Engineer: The starting design is a 63-residue minibinder: SEEIKEQLKGLSPEEQKEFALKYGKSRADWLMEQAKEKIFKGNPEEMYQKLVEKYYNIALRAA

Its target is a gamma-glutamylcyclotransferase AIG2-like domain-containing protein from Oscillatoriophycideae: MMIILTKSFDNYCTIISFSYRHCNLTMTNQIDVFVYGTLKPGEYNYQRYCQGRVLAQRPALAVGTLYALSLGYPGMVAGDGMVQGVILSFADPNIFLDLDQLEDYQPHRPAEENEYQRQQISVFDLNHQPLGLVWVYLMDIKTVEFYSGVLIPDGCWKNQD

Predicted starting complex, target first:
Amino acid sequence: MMIILTKSFDNYCTIISFSYRHCNLTMTNQIDVFVYGTLKPGEYNYQRYCQGRVLAQRPALAVGTLYALSLGYPGMVAGDGMVQGVILSFADPNIFLDLDQLEDYQPHRPAEENEYQRQQISVFDLNHQPLGLVWVYLMDIKTVEFYSGVLIPDGCWKNQD
Amino acid sequence: SEEIKEQLKGLSPEEQKEFALKYGKSRADWLMEQAKEKIFKGNPEEMYQKLVEKYYNIALRAA
Repeated sequence: MMIILTKSFDNYCTIISFSYRHCNLTMTNQIDVFVYGTLKPGEYNYQRYCQGRVLAQRPALAVGTLYALSLGYPGMVAGDGMVQGVILSFADPNIFLDLDQLEDYQPHRPAEENEYQRQQISVFDLNHQPLGLVWVYLMDIKTVEFYSGVLIPDGCWKNQD
Repeated sequence: SEEIKEQLKGLSPEEQKEFALKYGKSRADWLMEQAKEKIFKGNPEEMYQKLVEKYYNIALRAA
């Protein structure tokens, strides 16, 4: 199992007080989530789910294809397009309890029974420089079709009143 | 899923359809409630019935 290390999941090491000279770095428990829809700052769900819990936010790009769904929110599908969004950084992993519930994701439920799937993807800054892996809620293309998804060509969703 | 299969275990075909309908309505109710927190641009009754049918069929396939 274990592979230690390294940068993949910086939540392996806590402050090690076992031996000062052999203790490793304090591992960050920061959780980064790429959001592209209603959870973006200024969008409908940000205040209820993210306000007061976000350590940092950063505009970012992710590889995938974005659709506007008939229920009024977007879905991002794995693909070769470009999606514009924001990386939200959280300190408390309990954020996933709330976000998974909002996105109708359960890890042991078959994918077809979930509205979204949570997984890690590579993301980039606005200059297309890599930022590493972050969490994202992706939608299967069949679910996009079920909701009559319409391609968003520039990959930038915003709530339009 | 294994949870749906477990709940269908031992049910007659009629009882399986009854469970699947209750499951579909429960999932549709929950999803439409989430949609109220977002701008909905379609016919709510048509979407509700589509969701009921989707999850009804998911439950029946697990039988």

How do they fit together?

Analyst: The binder's second helix runs from target D104 to Y44, the following loop lies against target S70 and L71, and the third helix covers target F146, Y147 and an acidic stretch from E112 to E115. These structures, and every gain, loss or tie in binding, are computed rather than measured.

Engineer: The first round combines W30Y and K54Q. W30 rests against target Q101 and D104, and K54 against target F146. What happens?

Analyst: Predicted affinity is much lower, and no reliable pose emerges. Both side chains become smaller and may cover the target less well, but their effects can't be separated.

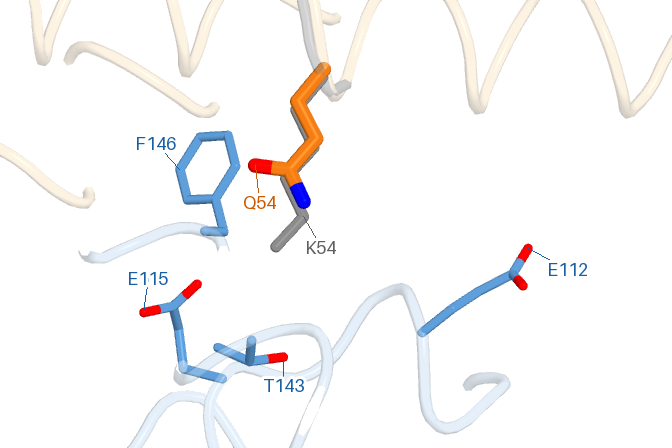
K54Q is overlaid on the parent's pose near target E115 and F146, with the old side chain gray, the new one orange and target residues blue. Here and below, any dashes link polar atoms that lie close in one sampled model; the discussion ignores those that don't recur across predictions.

Engineer: What about Y55R? This third-helix tyrosine touches target E113 and hydrogen-bonds to E115.

Analyst: Predicted affinity is lower, with the binder's placement uncertain. Positive charge might seem suited to glutamates, but this spot apparently prefers the ring or its hydroxyl.

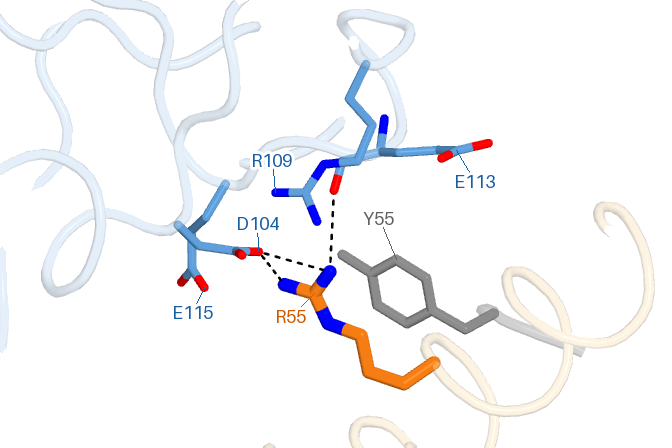
Y55R is shown with target D104, R109, E113 and E115.

Engineer: And S1N with I4K? S1 touches target P110 and makes a backbone hydrogen bond to E113, which binder I4 only grazes.

Analyst: Predicted affinity is about the same, so the parent stays. N1 merely brushes target Q106, K4 has no lasting contact, and binder L31 leaves target E115. The original terminal contacts seem dispensable here.

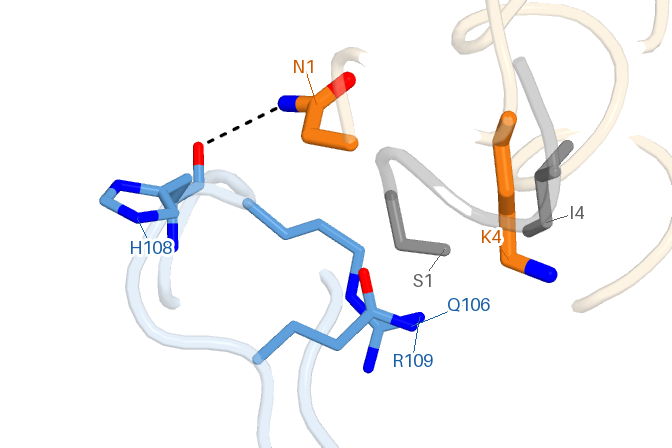
S1N and I4K appear near target Q106 and R109, with the parent overlaid on the new pose.

Engineer: Next come E37M and G42L. E37 forms a salt bridge with target R48 and meets Y44 through packing and a backbone hydrogen bond. The binder's G42 has no regular partner.

Analyst: The pair lowers predicted affinity and leaves the pose unresolved. Losing the salt bridge could explain it, as could restricting the loop by removing its glycine.

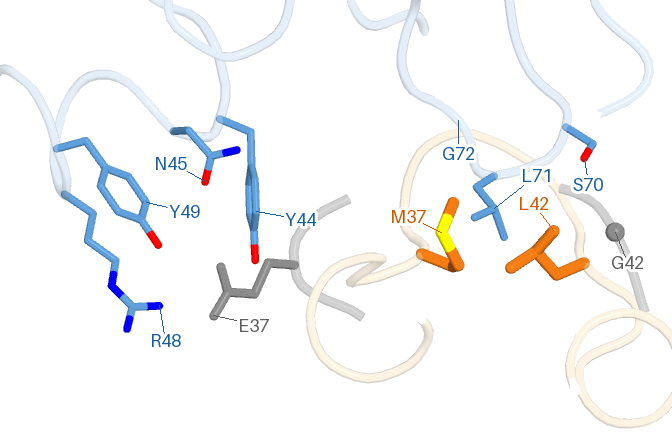
E37M and G42L are overlaid on the parent's pose near target Y44, R48 and L71.

Engineer: How does K50R fare? The lysine lies against target F146 and hydrogen-bonds to its backbone.

Analyst: Predicted affinity is essentially unchanged, and the replacement isn't kept. Arginine, also a long hydrogen-bond donor, makes the same contacts. Binder S1 adds a hydrogen bond to target E113 without evident benefit.

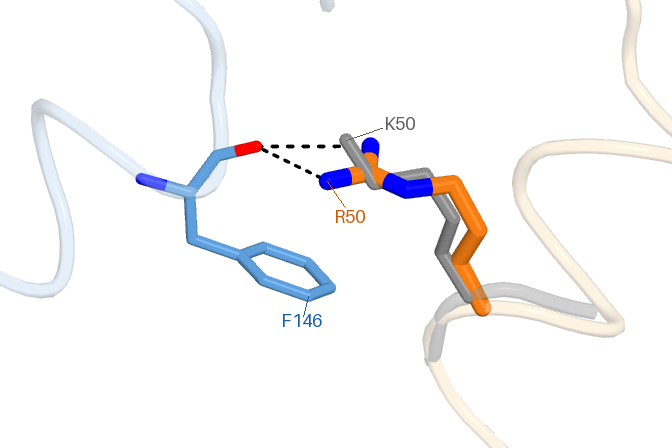
K50R is shown beside target F146.

Engineer: What of S1Q with E14A? S1 sits at target P110 and E113, while E14, in the binder's second helix, has no consistent contact.

Analyst: Predicted affinity comes out lower, without a dependable pose. The contacts don't explain this, since an earlier round tolerates losing the serine.

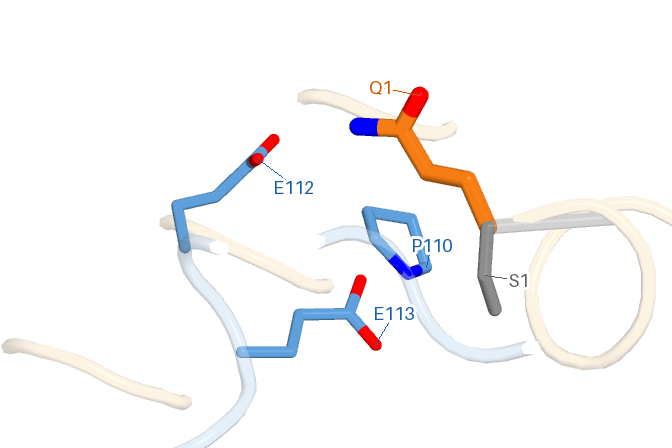
S1Q is shown with target P110, E112 and E113.

Engineer: And I39V? This loop isoleucine skims target L71, G72 and N159 through D161.

Analyst: There is no real change in predicted affinity, so the parent remains. V39 settles against target G72, and binder K36 replaces E37 in packing against target Y44, perhaps an even trade.

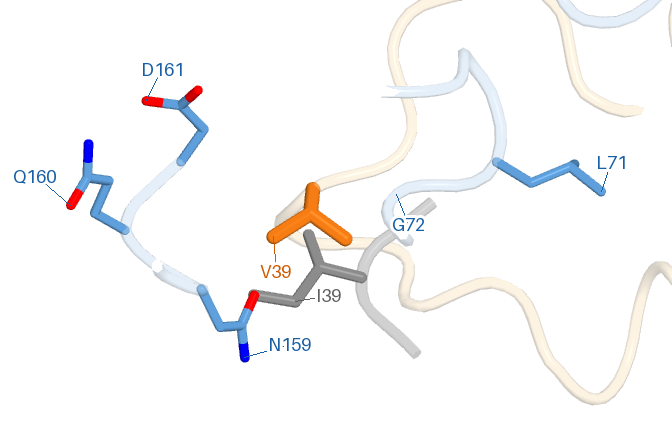
I39V is shown among target L71, G72 and N159 through D161.

Engineer: Then R27Y. R27 makes a salt bridge with target D104 and a hydrogen bond to the E113 backbone, though it sits near the target's positive R109.

Analyst: Predicted affinity is lower, and the binder has no clear placement. Tyrosine removes the like-charge pairing, but the salt bridge probably matters more.

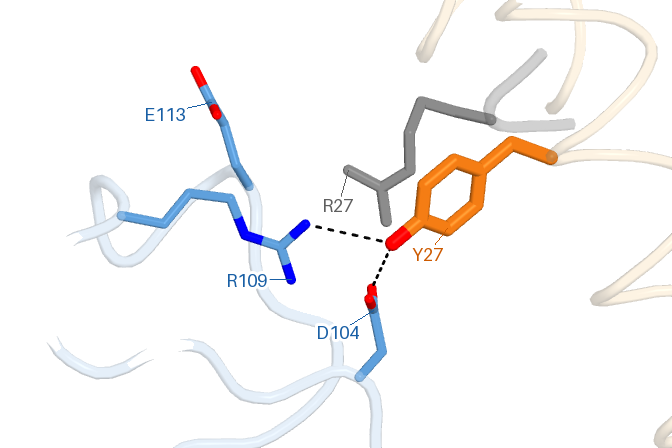
R27Y is shown with target D104, R109 and E113.

Engineer: What about K38R with K54M? K38 lies against target Y44 and Y73, and K54 against target F146.

Analyst: Together they give lower predicted affinity and an uncertain pose. Arginine's broad tip may fit poorly by the tyrosines, or methionine may forfeit attraction to the target's acidic stretch.

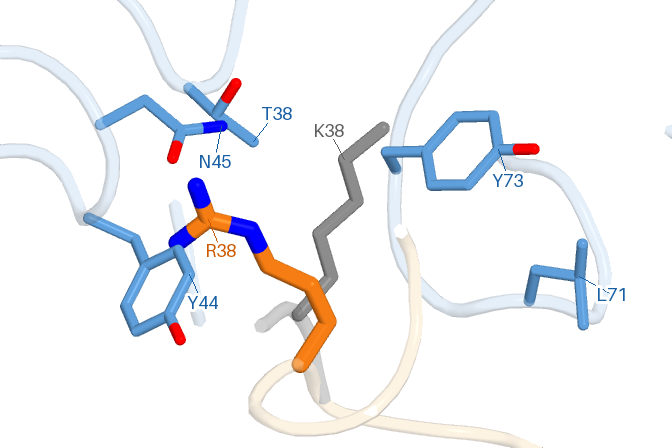
K38R is overlaid on the parent's pose near target Y44 and Y73.

Engineer: How about I39G, removing the side chain that skims target L71, G72 and N159 through D161?

Analyst: Predicted affinity is higher, and this becomes the parent. G39 only brushes target Y44 and L71, but binder K38 gains packing on target L102 and a salt bridge with E103. Binder A35 and E37 stop packing against target L71 and Y44, respectively. Glycine may allow a turn that isoleucine and valine resist, reseating its neighbors.

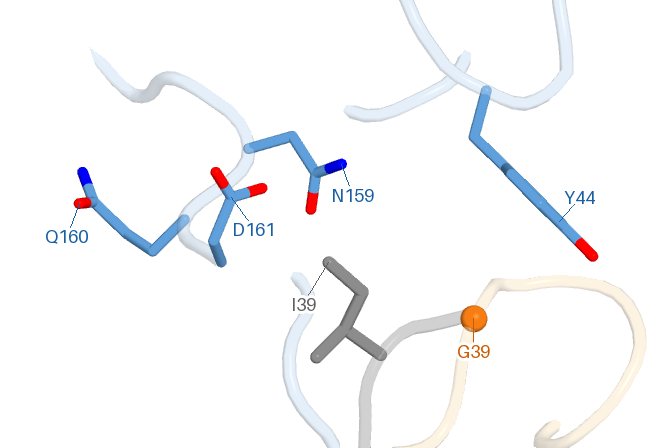
I39G is shown with target Y44 and N159 through D161.

Engineer: On that parent, what does E37F do? E37 now pairs with target R48, and both touches and hydrogen-bonds to Y49.

Analyst: It lowers predicted affinity. F37 leans on target R48 with neither polar bond, and binder Y55 loses its packing on target E113. Like the methionine round, this suggests the site wants a carboxylate.

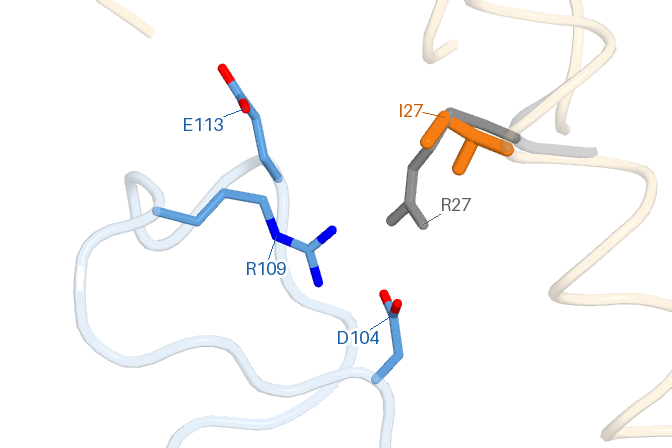
R27I is overlaid on the parent's pose near target D104, R109 and E113.

Engineer: Where does R27I fit in? It comes just before E37F, on the same parent, and replaces the arginine bonded to target D104 and the E113 backbone.

Analyst: Predicted affinity is much lower with R27I, and there is no trustworthy pose. Short, nonpolar isoleucine can supply neither side-chain bond, which likely explains the loss. Neither R27I nor E37F is carried forward.

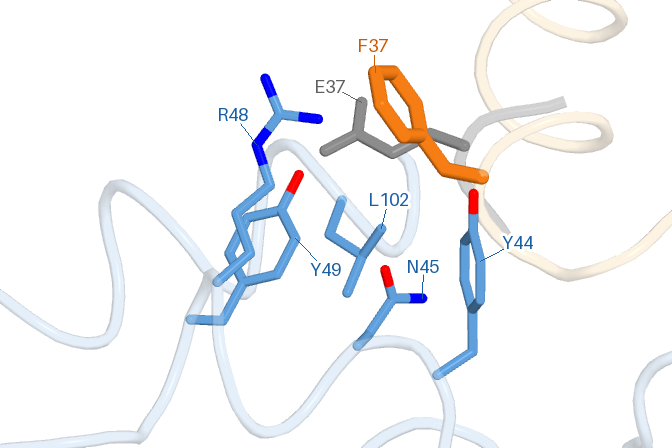
E37F is shown with target R48, Y49 and L102.

Engineer: Next are K41H and K54I. K41 hydrogen-bonds to the backbones of target L71 and Q160. K54 touches target F146 and now forms a salt bridge with E115.

Analyst: Predicted affinity is far lower, and the pose is unresolved. Losing two positive charges near acidic target residues is a plausible cause, though neither replacement is isolated.

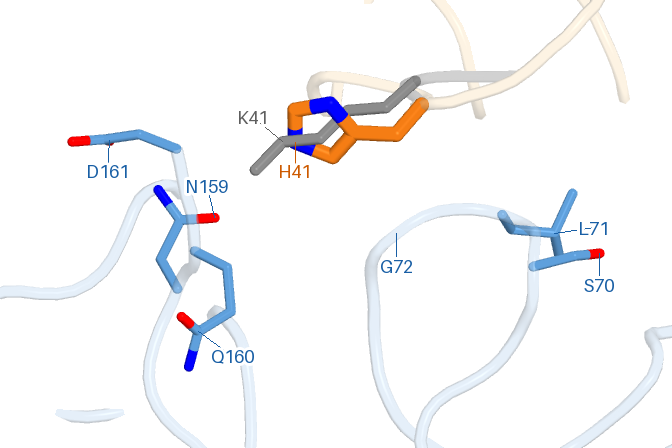
K41H is overlaid on the parent's pose near target L71, Q160 and D161.

Engineer: And R27S with K36V? R27 holds target D104 and the E113 backbone, while K36 has no stable partner.

Analyst: This round gives much lower predicted affinity and no reliable placement. Serine lacks arginine's reach and charge, consistent with the other losses at that position, though valine could also weaken the helix.

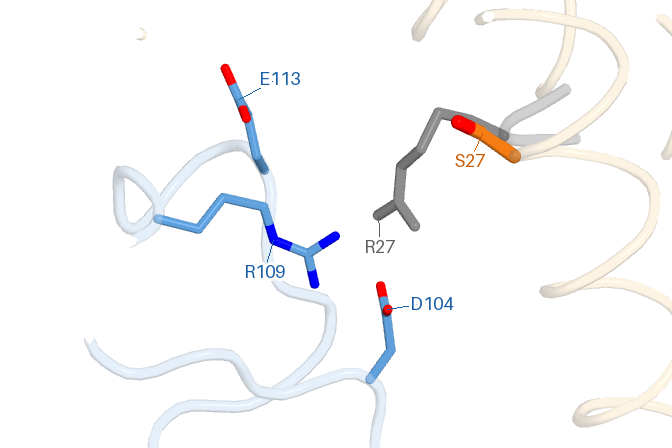
R27S is shown with target D104, R109 and E113.

Engineer: What about K38W? The lysine contacts target Y73 and L102, hydrogen-bonds to the L102 backbone and pairs with E103.

Analyst: Predicted affinity is lower. Tryptophan lies against target T38, Y44 and G72 instead, and that packing apparently can't make up for the lost polar bonds.

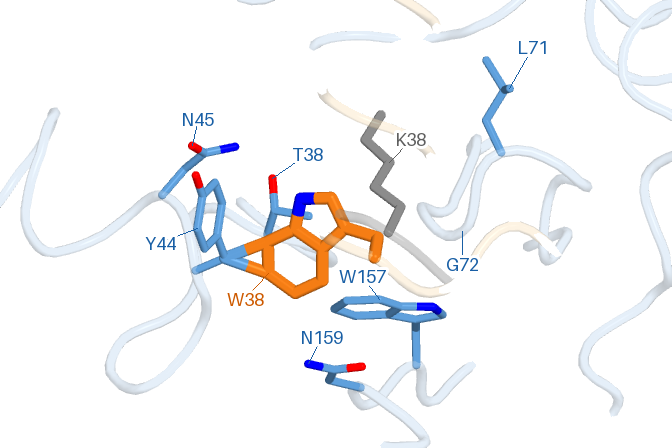
K38W appears near target T38, Y44 and G72, with the parent overlaid on the new pose.

Engineer: Then S1T with A35D. S1 touches target P110 and hydrogen-bonds to E113, while A35 just reaches target Y73.

Analyst: Predicted affinity ends up far lower. T1 keeps target P110 but loses the E113 bonds. D35 packs against and hydrogen-bonds to target Y73, and binder W30 gains contact with target D104. Despite those additions, partly burying aspartate's charge may be costly, although the threonine could contribute too.

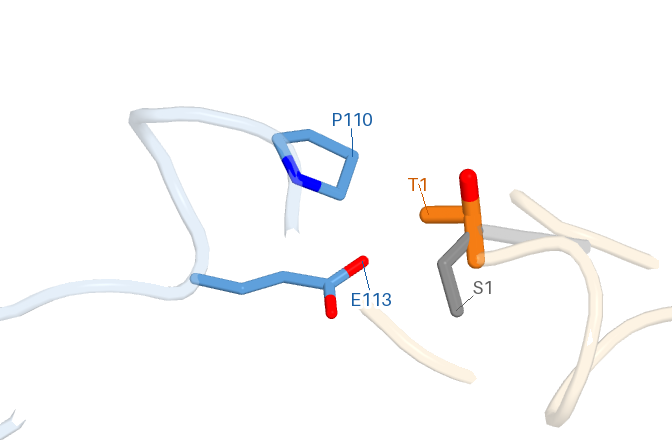
S1T is shown with target P110 and E113.

Engineer: How about A35M with K50R? A35 grazes target Y73, and K50 meets target F146 through packing and a hydrogen bond to its backbone.

Analyst: The pair raises predicted affinity, and both are carried forward. M35 reaches target L71 and Y147, while R50 repeats the lysine's contacts. K50R alone is neutral on the earlier parent, so methionine filling a hydrophobic gap is the likelier cause.

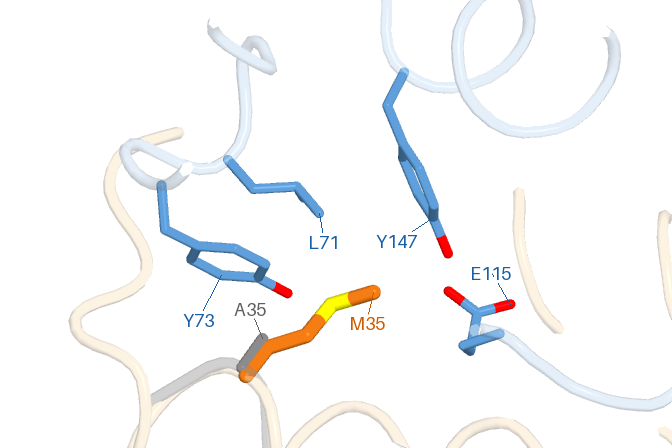
A35M is shown with target L71, Y73, E115 and Y147.

Engineer: What of L51G with Y55F? L51 rests on target Y147, and Y55 touches target E113 and hydrogen-bonds to E115.

Analyst: Predicted affinity is much lower, with no convincing pose. Glycine removes packing and tends to loosen helices, while phenylalanine lacks the bonding hydroxyl. Either could be responsible.

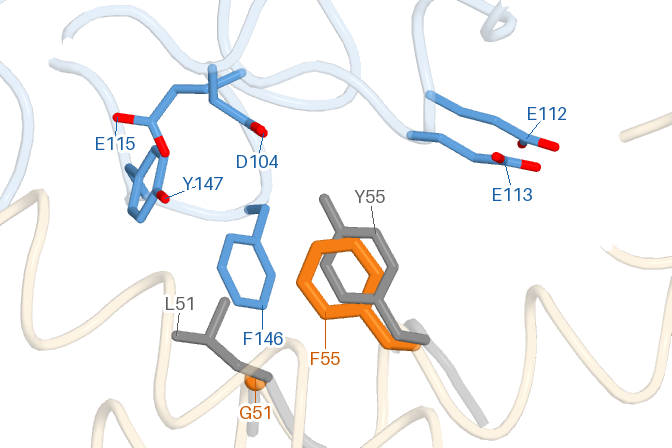
L51G and Y55F are shown with target E113, E115 and Y147.

Engineer: And L31I with K36F? L31 lies against target D104 and E115, while K36 has no persistent contact.

Analyst: Predicted affinity is higher, and both are kept. I31 retains only target E115, F36 finds no regular partner, and binder L51 loses its packing on target Y147. The contacts don't explain the gain or show which replacement matters.

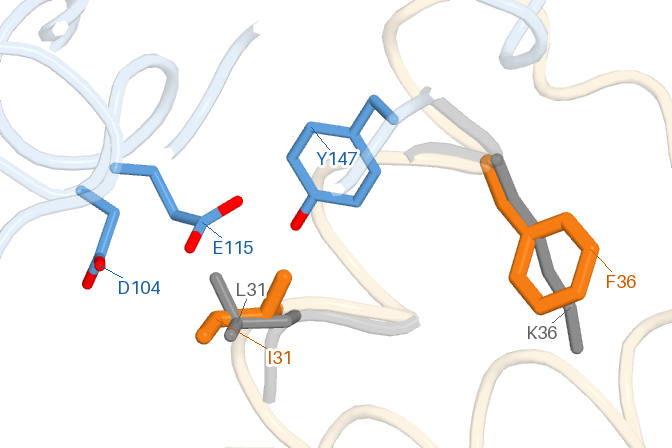
L31I and K36F are shown with target D104, E115 and Y147.

Engineer: Which design is best overall?

Analyst: The one carrying L31I, A35M, K36F, I39G and K50R, with a confidently modelled interface and much higher predicted affinity than the start: SEEIKEQLKGLSPEEQKEFALKYGKSRADWIMEQMFEKGFKGNPEEMYQRLVEKYYNIALRAA

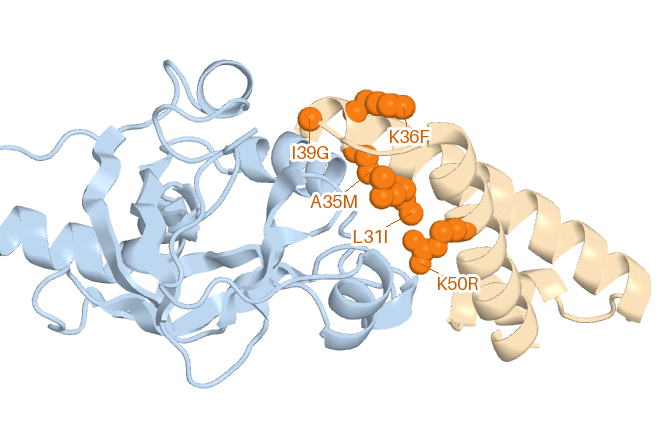
The final complex shows the target in pale blue and the binder in pale orange, with side chains changed from the start as orange spheres.

Engineer: So what does this target want from a binder?

Analyst: The predictions favor long, positive side chains facing its acids: binder R27 at target D104, K38 at E103 and, less directly tested, K54 at E115 and K41 at D161. They also favor binder E37 against target R48 and Y49, and binder Y55 hydrogen-bonding to target E115.

The target's L71 and Y147 appear to suit hydrophobic cover from binder M35, alongside the unvaried F40 and M47. Glycine is preferred at binder position 39, and either lysine or arginine serves at 50, against target F146.

The predictions argue against trading the salt bridges at binder positions 27, 37 and 38 for uncharged bulk, or putting arginine at 55. More tentatively, since these come from paired replacements, they disfavor an acid at 35 and glycine at 51.